Interviewer: The target, bacterial ribosomal protein bS20, has a single tyrosine, set in a helix of the site we're discussing. The binder is a nanobody, and numbering runs sequentially along each chain.

The target is: MANSQQARKRATQNTKRRLLNASQRSTMRTHIKSFIKAVESKEKDANALQADYRSATSQLDQSARRGLTHRNKAARLKSRLNRRLKEAVAES

The starting nanobody is: QVQLQESGGGLVQAGGSLRLSCAASERISSLKKVGWFRQAPGREREFLAQILIGFGITYYAESVKDRTTISRDNAKNTVYLEMNNLNADDTGIYFCAASKGIFGIGAEAYDYWGQGTQVTVSS

What are the answers based on?

Designer: Every structure and binding effect comes from a computer model, with nothing measured. Each round is compared with the parent sequence, the best design up to that point.

Interviewer: The first round changes Gly54 to His in CDR2 and Ile102 to Phe in CDR3. The glycine grazes target Gln50 and Arg54, the isoleucine target Ala46, Leu49, Leu85 and Val89.

Designer: The pair is computed to be strongly unfavorable, with no reliable binding pose. Either ring might fit badly, but I can't tell which.

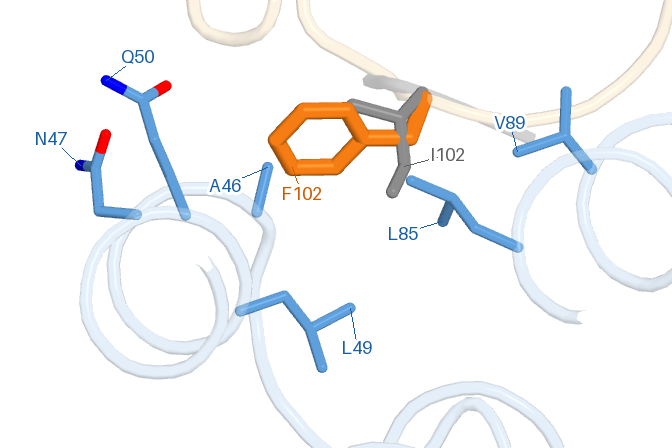
Ile102 to Phe, laid onto the parent's pose, with the old side chain gray, the new one orange and target residues including Ala46, Leu49 and Val89 blue. Here and below, any dashes link polar atoms that lie close in one sampled model; the text follows the consensus of the predictions, so the two can differ.

Interviewer: What about Phe55 to Met with Thr58 to Gly, in CDR2? Phe55 rests on target Leu49, Gln50, Tyr53 and Leu85, and Thr58 makes a backbone hydrogen bond to target Lys86.

Designer: They come out as very unfavorable in the computation, and the pose is uncertain. Both add flexibility, which may loosen the loop.

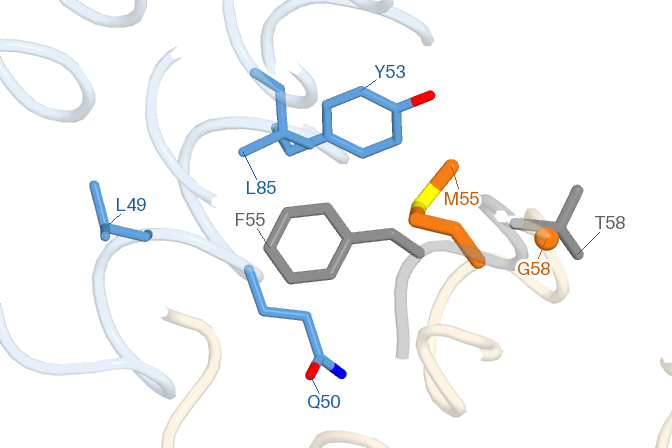
Phe55 to Met and Thr58 to Gly on the parent's pose, near target Leu49, Tyr53 and Leu85.

Interviewer: Next, Ile57 to Val and Phe103 to Tyr. Ile57, in CDR2, touches target Tyr53, Asn82, Leu85 and Lys86. Phe103, in CDR3, lies against target Val39, Lys42, Leu49, Ala88 and Val89.

Designer: That is computed to be highly unfavorable, without a dependable pose. Valine has less reach, and tyrosine may push a hydroxyl into a mostly nonpolar patch.

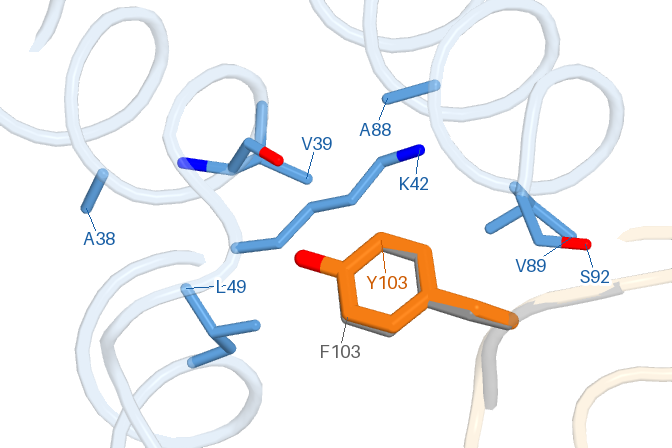
Phe103 to Tyr on the parent's pose, near target Val39, Leu49 and Val89.

Interviewer: And Gly54 to Phe, beside target Gln50, with Phe103 to Gln at that patch?

Designer: The computed effect is sharply unfavorable, and no clear pose emerges. An amide probably covers nonpolar surface poorly, though the added ring could contribute.

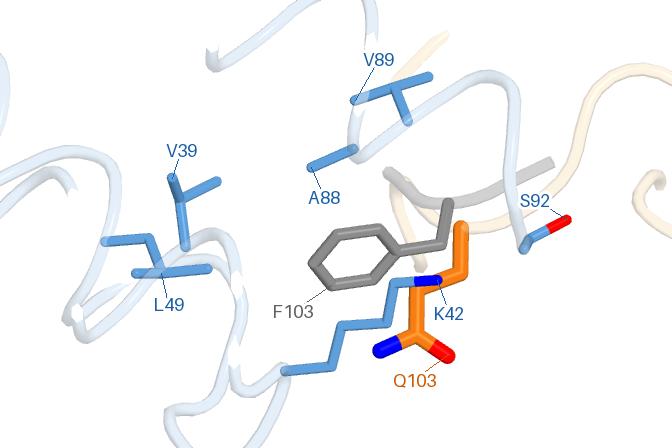
Phe103 to Gln on the parent's pose, near target Val39, Leu49 and Ala88.

Interviewer: Then Ile102 to Met and Phe103 to Glu, where both old residues border target Leu49 and Val89?

Designer: Again the edits are computed to be very unfavorable, with the pose unresolved. Burying a charge there would be costly, although methionine's part is unknown.

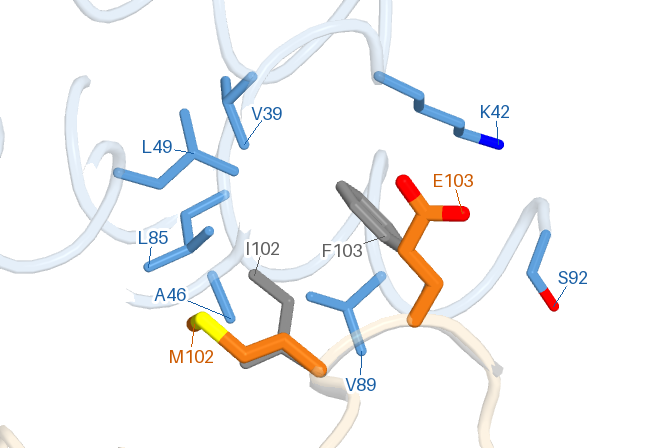
Ile102 to Met and Phe103 to Glu on the parent's pose, near target Leu49 and Val89.

Interviewer: Now Lys32 to Gln with Phe55 to Met. Lys32, in CDR1, touches target Ala46 and hydrogen-bonds to target Asn47, while Phe55 lies against target Tyr53.

Designer: A large unfavorable change is computed, and the model can't place the binder reliably. Met55 recurs, so it is a suspect, but the shorter glutamine might also miss Asn47.

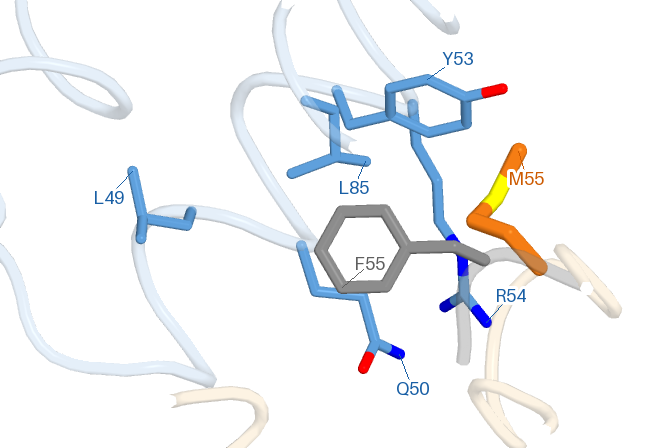
Phe55 to Met on the parent's pose, near target Gln50, Tyr53 and Leu85.

Interviewer: How about the binder's Gln50 to Phe with Ile57 to Leu, in CDR2? The glutamine brushes target Val89, and Ile57 spans target Tyr53, Asn82, Leu85 and Lys86.

Designer: These are computed to be favorable, and both enter the parent sequence. Phe50 packs against Val89, while Leu57 holds Asn82 and Leu85. Binder Tyr59 gains target Ala90 and Ile102 settles onto Val89, though Thr58 loses its hydrogen bond. Better nonpolar cover around Val89 may explain the gain.

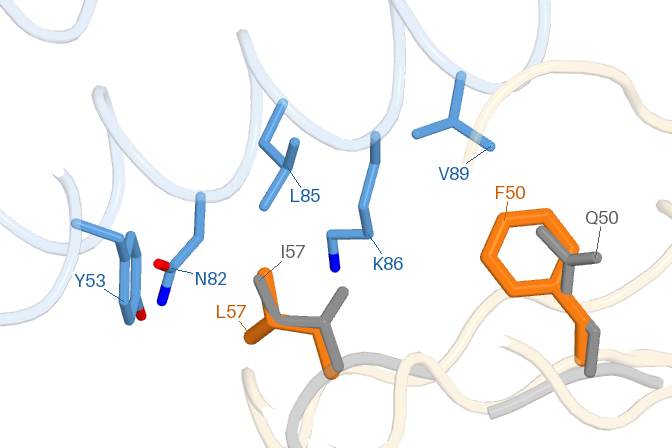
Binder Gln50 to Phe and Ile57 to Leu, near target Asn82, Leu85 and Val89.

Interviewer: Next come Ile102 to Gln and Phe103 to Ala. Both old residues touch target Val89, and Phe103 also meets target Lys42, Leu49, Ala88 and Ser92.

Designer: The result is computed to be heavily unfavorable, with no trustworthy pose. Removing the ring while making its neighbor polar probably leaves that patch exposed.

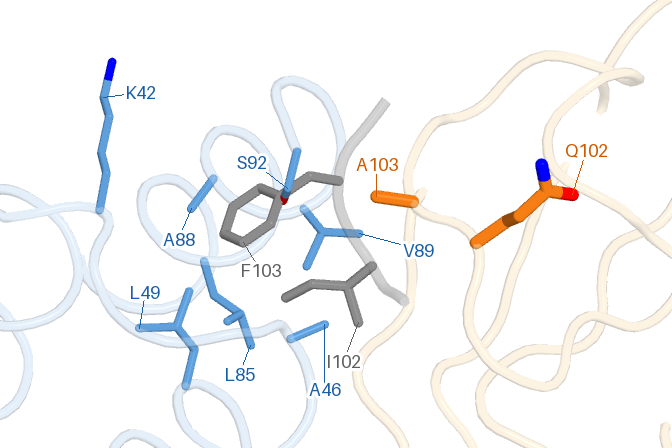
Ile102 to Gln and Phe103 to Ala, near target Leu49, Ala88 and Val89.

Interviewer: And Gly104 to Asp with Ile105 to Val, in CDR3? Gly104 shares a backbone hydrogen bond with target Val89 in the starting design, and Ile105 rests on target Ala90.

Designer: Strongly unfavorable, as computed, and the pose is in doubt. Valine is the milder edit, so I suspect this close backbone approach lacks room for aspartate.

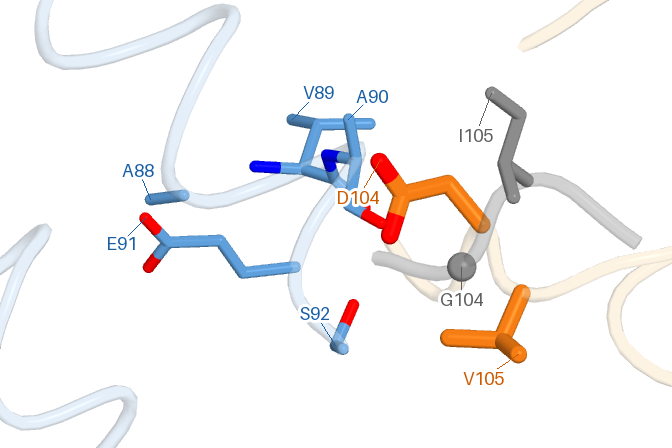
Gly104 to Asp and Ile105 to Val on the parent's pose, near target Val89, Ala90 and Ser92.

Interviewer: What of Leu52 to Asp and Leu57 to Val? Both CDR2 leucines touch target Leu85, and Leu57 also meets target Asn82.

Designer: Together they are computed to be very unfavorable, leaving no convincing pose. A charge and a shorter side chain would both plausibly suit Leu85 poorly.

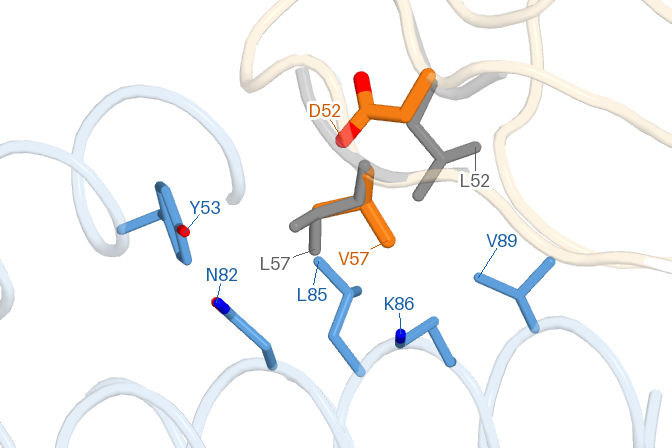
Leu52 to Asp and Leu57 to Val on the parent's pose, near target Asn82 and Leu85.

Interviewer: Then Gly54 to Tyr and Phe55 to Leu. Gly54 skims target Gln50, and Phe55 covers target Leu49, Gln50, Tyr53 and Leu85.

Designer: The computed change is favorable, so the parent sequence takes both. Tyr54 packs against target Gln50 and Arg54 and makes hydrogen bonds to Arg54, one involving backbone. Leu55 touches target Gln50, Tyr53 and Arg54. Thr58 regains its bond to target Lys86, while Leu52 leaves Leu85. Tyrosine offers a ring and a hydroxyl to this polar stretch, and the smaller leucine may make room for it.

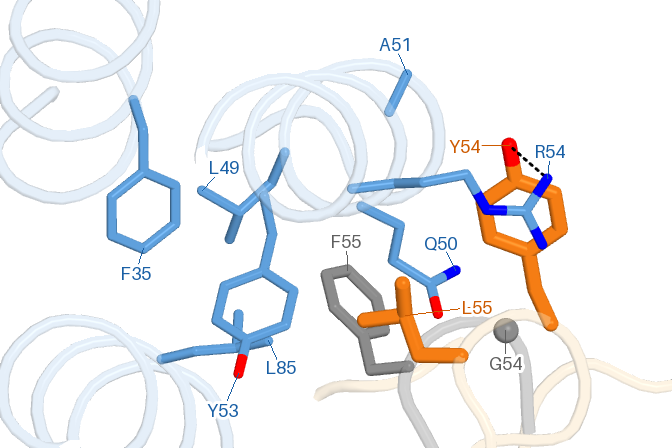
Gly54 to Tyr and Phe55 to Leu, near target Gln50, Tyr53 and Arg54.

Interviewer: What happens with Tyr54 to Ser and Leu55 to Phe, where both old residues contact target Gln50 and Arg54?

Designer: That is computed to be unfavorable by a wide margin. Ser54 touches and hydrogen-bonds to target Gln50, and Phe55 recovers its earlier contacts, but neither reaches Arg54. Losing the tyrosine's broad surface may be the cost.

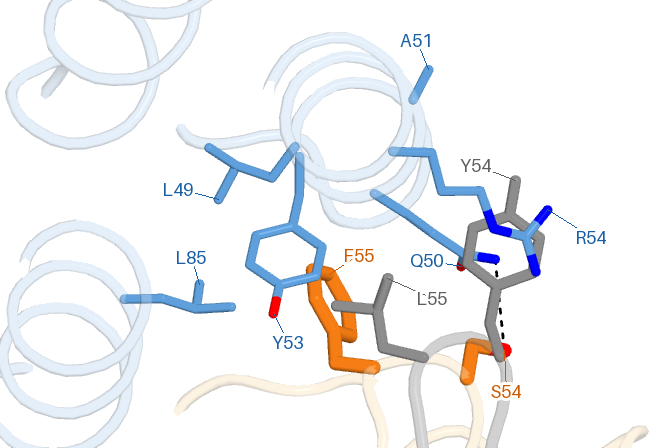
Tyr54 to Ser and Leu55 to Phe, near target Gln50, Tyr53 and Arg54.

Interviewer: Now Ile102 to Leu with Ile105 to Thr. Ile102 currently touches target Ala46, Gln50 and Val89, and Ile105 touches target Ala90.

Designer: The pair is computed to be unfavorable. Both new residues keep the same partners, while Phe103 loses target Ser92 and Leu57 gains target Tyr53. Those contacts don't really explain the decline.

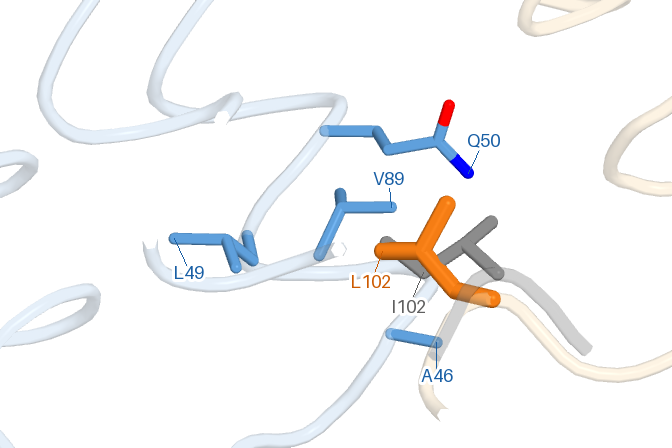
Ile102 to Leu, near target Ala46, Gln50 and Val89.

Interviewer: And Ile102 to Thr with Phe103 to Leu? Both old residues meet target Ala46 and Val89, and Phe103 also reaches target Lys44, Leu49, Ala88 and Ser92.

Designer: The computed outcome is strongly unfavorable, with no dependable pose. Leucine is nonpolar but may be too small here, and threonine removes further nonpolar surface.

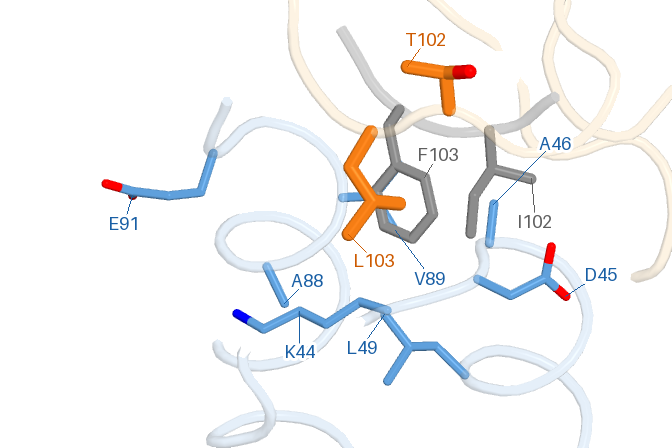
Ile102 to Thr and Phe103 to Leu, near target Ala46, Leu49 and Val89.

Interviewer: What about Tyr54 to Thr, at target Gln50 and Arg54, with Phe103 to Ser, at target Leu49 and Val89?

Designer: Those are computed to be highly unfavorable, and the binder has no settled placement. Each loop gives up a ring, probably removing two supports at once.

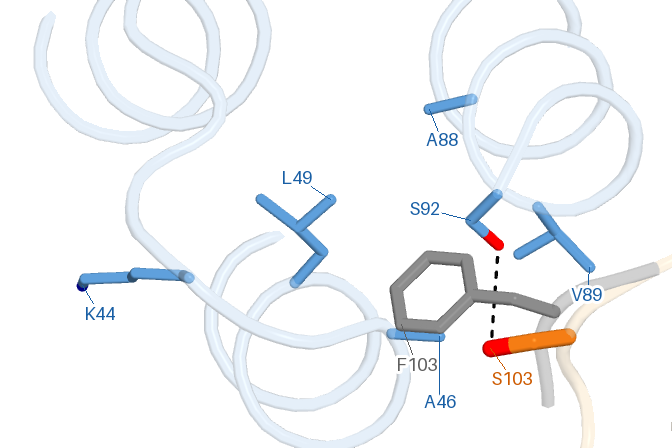
Phe103 to Ser, near target Leu49, Ala88 and Val89.

Interviewer: Next, Ile102 to Leu with Ile105 to Val, where the isoleucines touch target Ala46, Gln50, Val89 and Ala90.

Designer: This is computed to be about neutral, so the parent sequence stays. Leu102 keeps the old partners, and Val105 touches both Val89 and Ala90. Only position 105 differs from the Leu102 and Thr105 variant, so valine is predicted to beat threonine, perhaps because a hydroxyl sits poorly so close to Ala90.

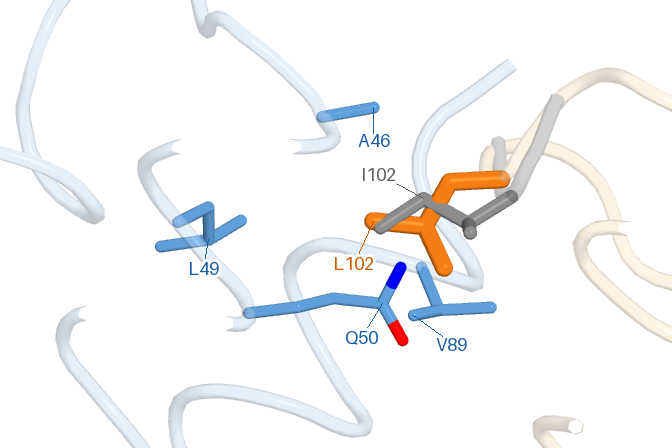
Ile102 to Leu, near target Ala46, Leu49 and Val89.

Interviewer: And Ile102 to Tyr with Ile105 to Lys, starting from those same contacts?

Designer: The edits are computed to be favorable and join the parent sequence. Tyr102 packs against target Ala46, Leu49, Gln50 and Val89 and hydrogen-bonds to Gln50. Lys105 lies against target Ser92. Binder Phe50 gains target Ala90 and Leu52 regains target Leu85, though Tyr54 loses its packing and backbone bond with Arg54. Tyrosine seems suited to this mixed surface, and lysine's length may keep its charge in solvent, but neither earns sole credit.

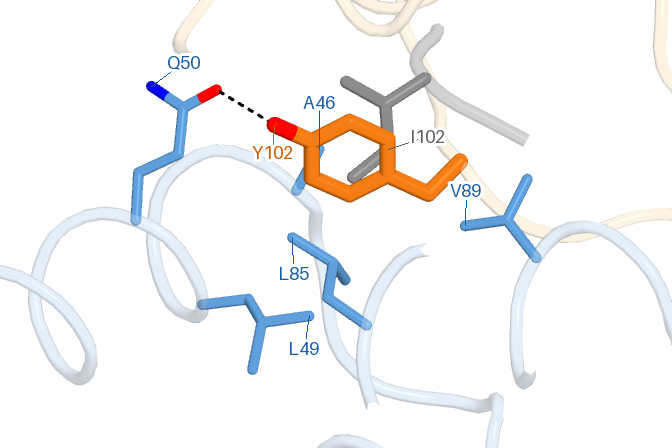
Ile102 to Tyr, near target Ala46, Leu49, Gln50 and Val89.

Interviewer: How about Thr58 to Val and Gly104 to Ala? They make backbone hydrogen bonds to target Lys86 and Ser92, respectively.

Designer: A large unfavorable effect is computed, and the pose shifts. Val58 has no stable contact, and Ala104 only grazes target Ala90 and Glu91. Binder Lys32 trades its partners for a salt bridge to target Asp45. Even a methyl at 104 may crowd the target, though valine could also disturb CDR2.

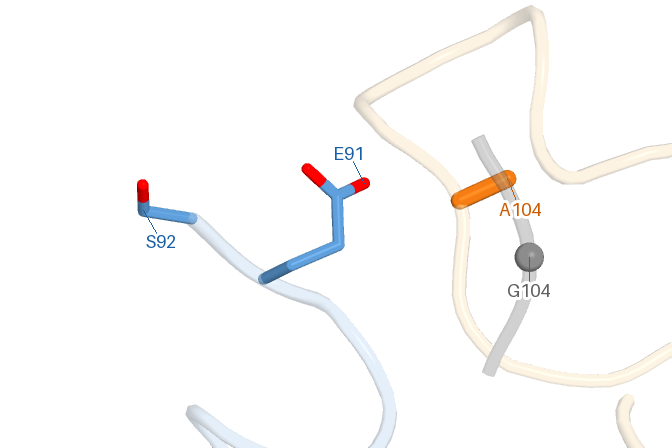
Gly104 to Ala, near target Glu91 and Ser92.

Interviewer: Which design comes out best overall?

Designer: The one carrying Phe50, Tyr54, Leu55, Leu57, Tyr102 and Lys105. It is computed to be far more favorable than the start, with a confidently predicted interface.

Its sequence is: QVQLQESGGGLVQAGGSLRLSCAASERISSLKKVGWFRQAPGREREFLAFILIYLGLTYYAESVKDRTTISRDNAKNTVYLEMNNLNADDTGIYFCAASKGYFGKGAEAYDYWGQGTQVTVSS

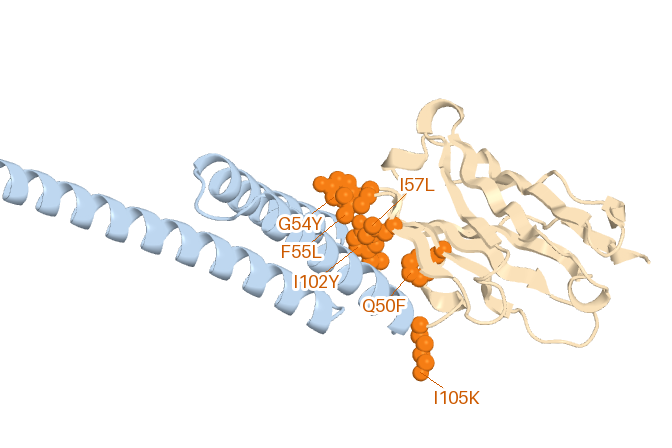
The final complex, with the target pale blue, the binder pale orange and side chains that differ from the start as orange spheres.

Interviewer: So what does this target want from a binder?

Designer: The predictions favor nonpolar cover over target Leu49, Leu85, Ala88, Val89 and Ala90, supplied by binder Phe103, Phe50, Leu52 and Tyr59. They favor tyrosines at binder positions 54 and 102, flanking target Gln50, and leucines at 55 and 57, against target Tyr53 and Asn82. Binder Lys32, Thr58 and Gly104 supply hydrogen bonds to target Asn47, Lys86 and Ser92, and position 105 accepts lysine.

They disfavor replacing Phe103, adding a side chain at 104, shrinking Tyr54 or putting a charge at 52. All the edits come in pairs, though, so these single-position lessons remain inferences.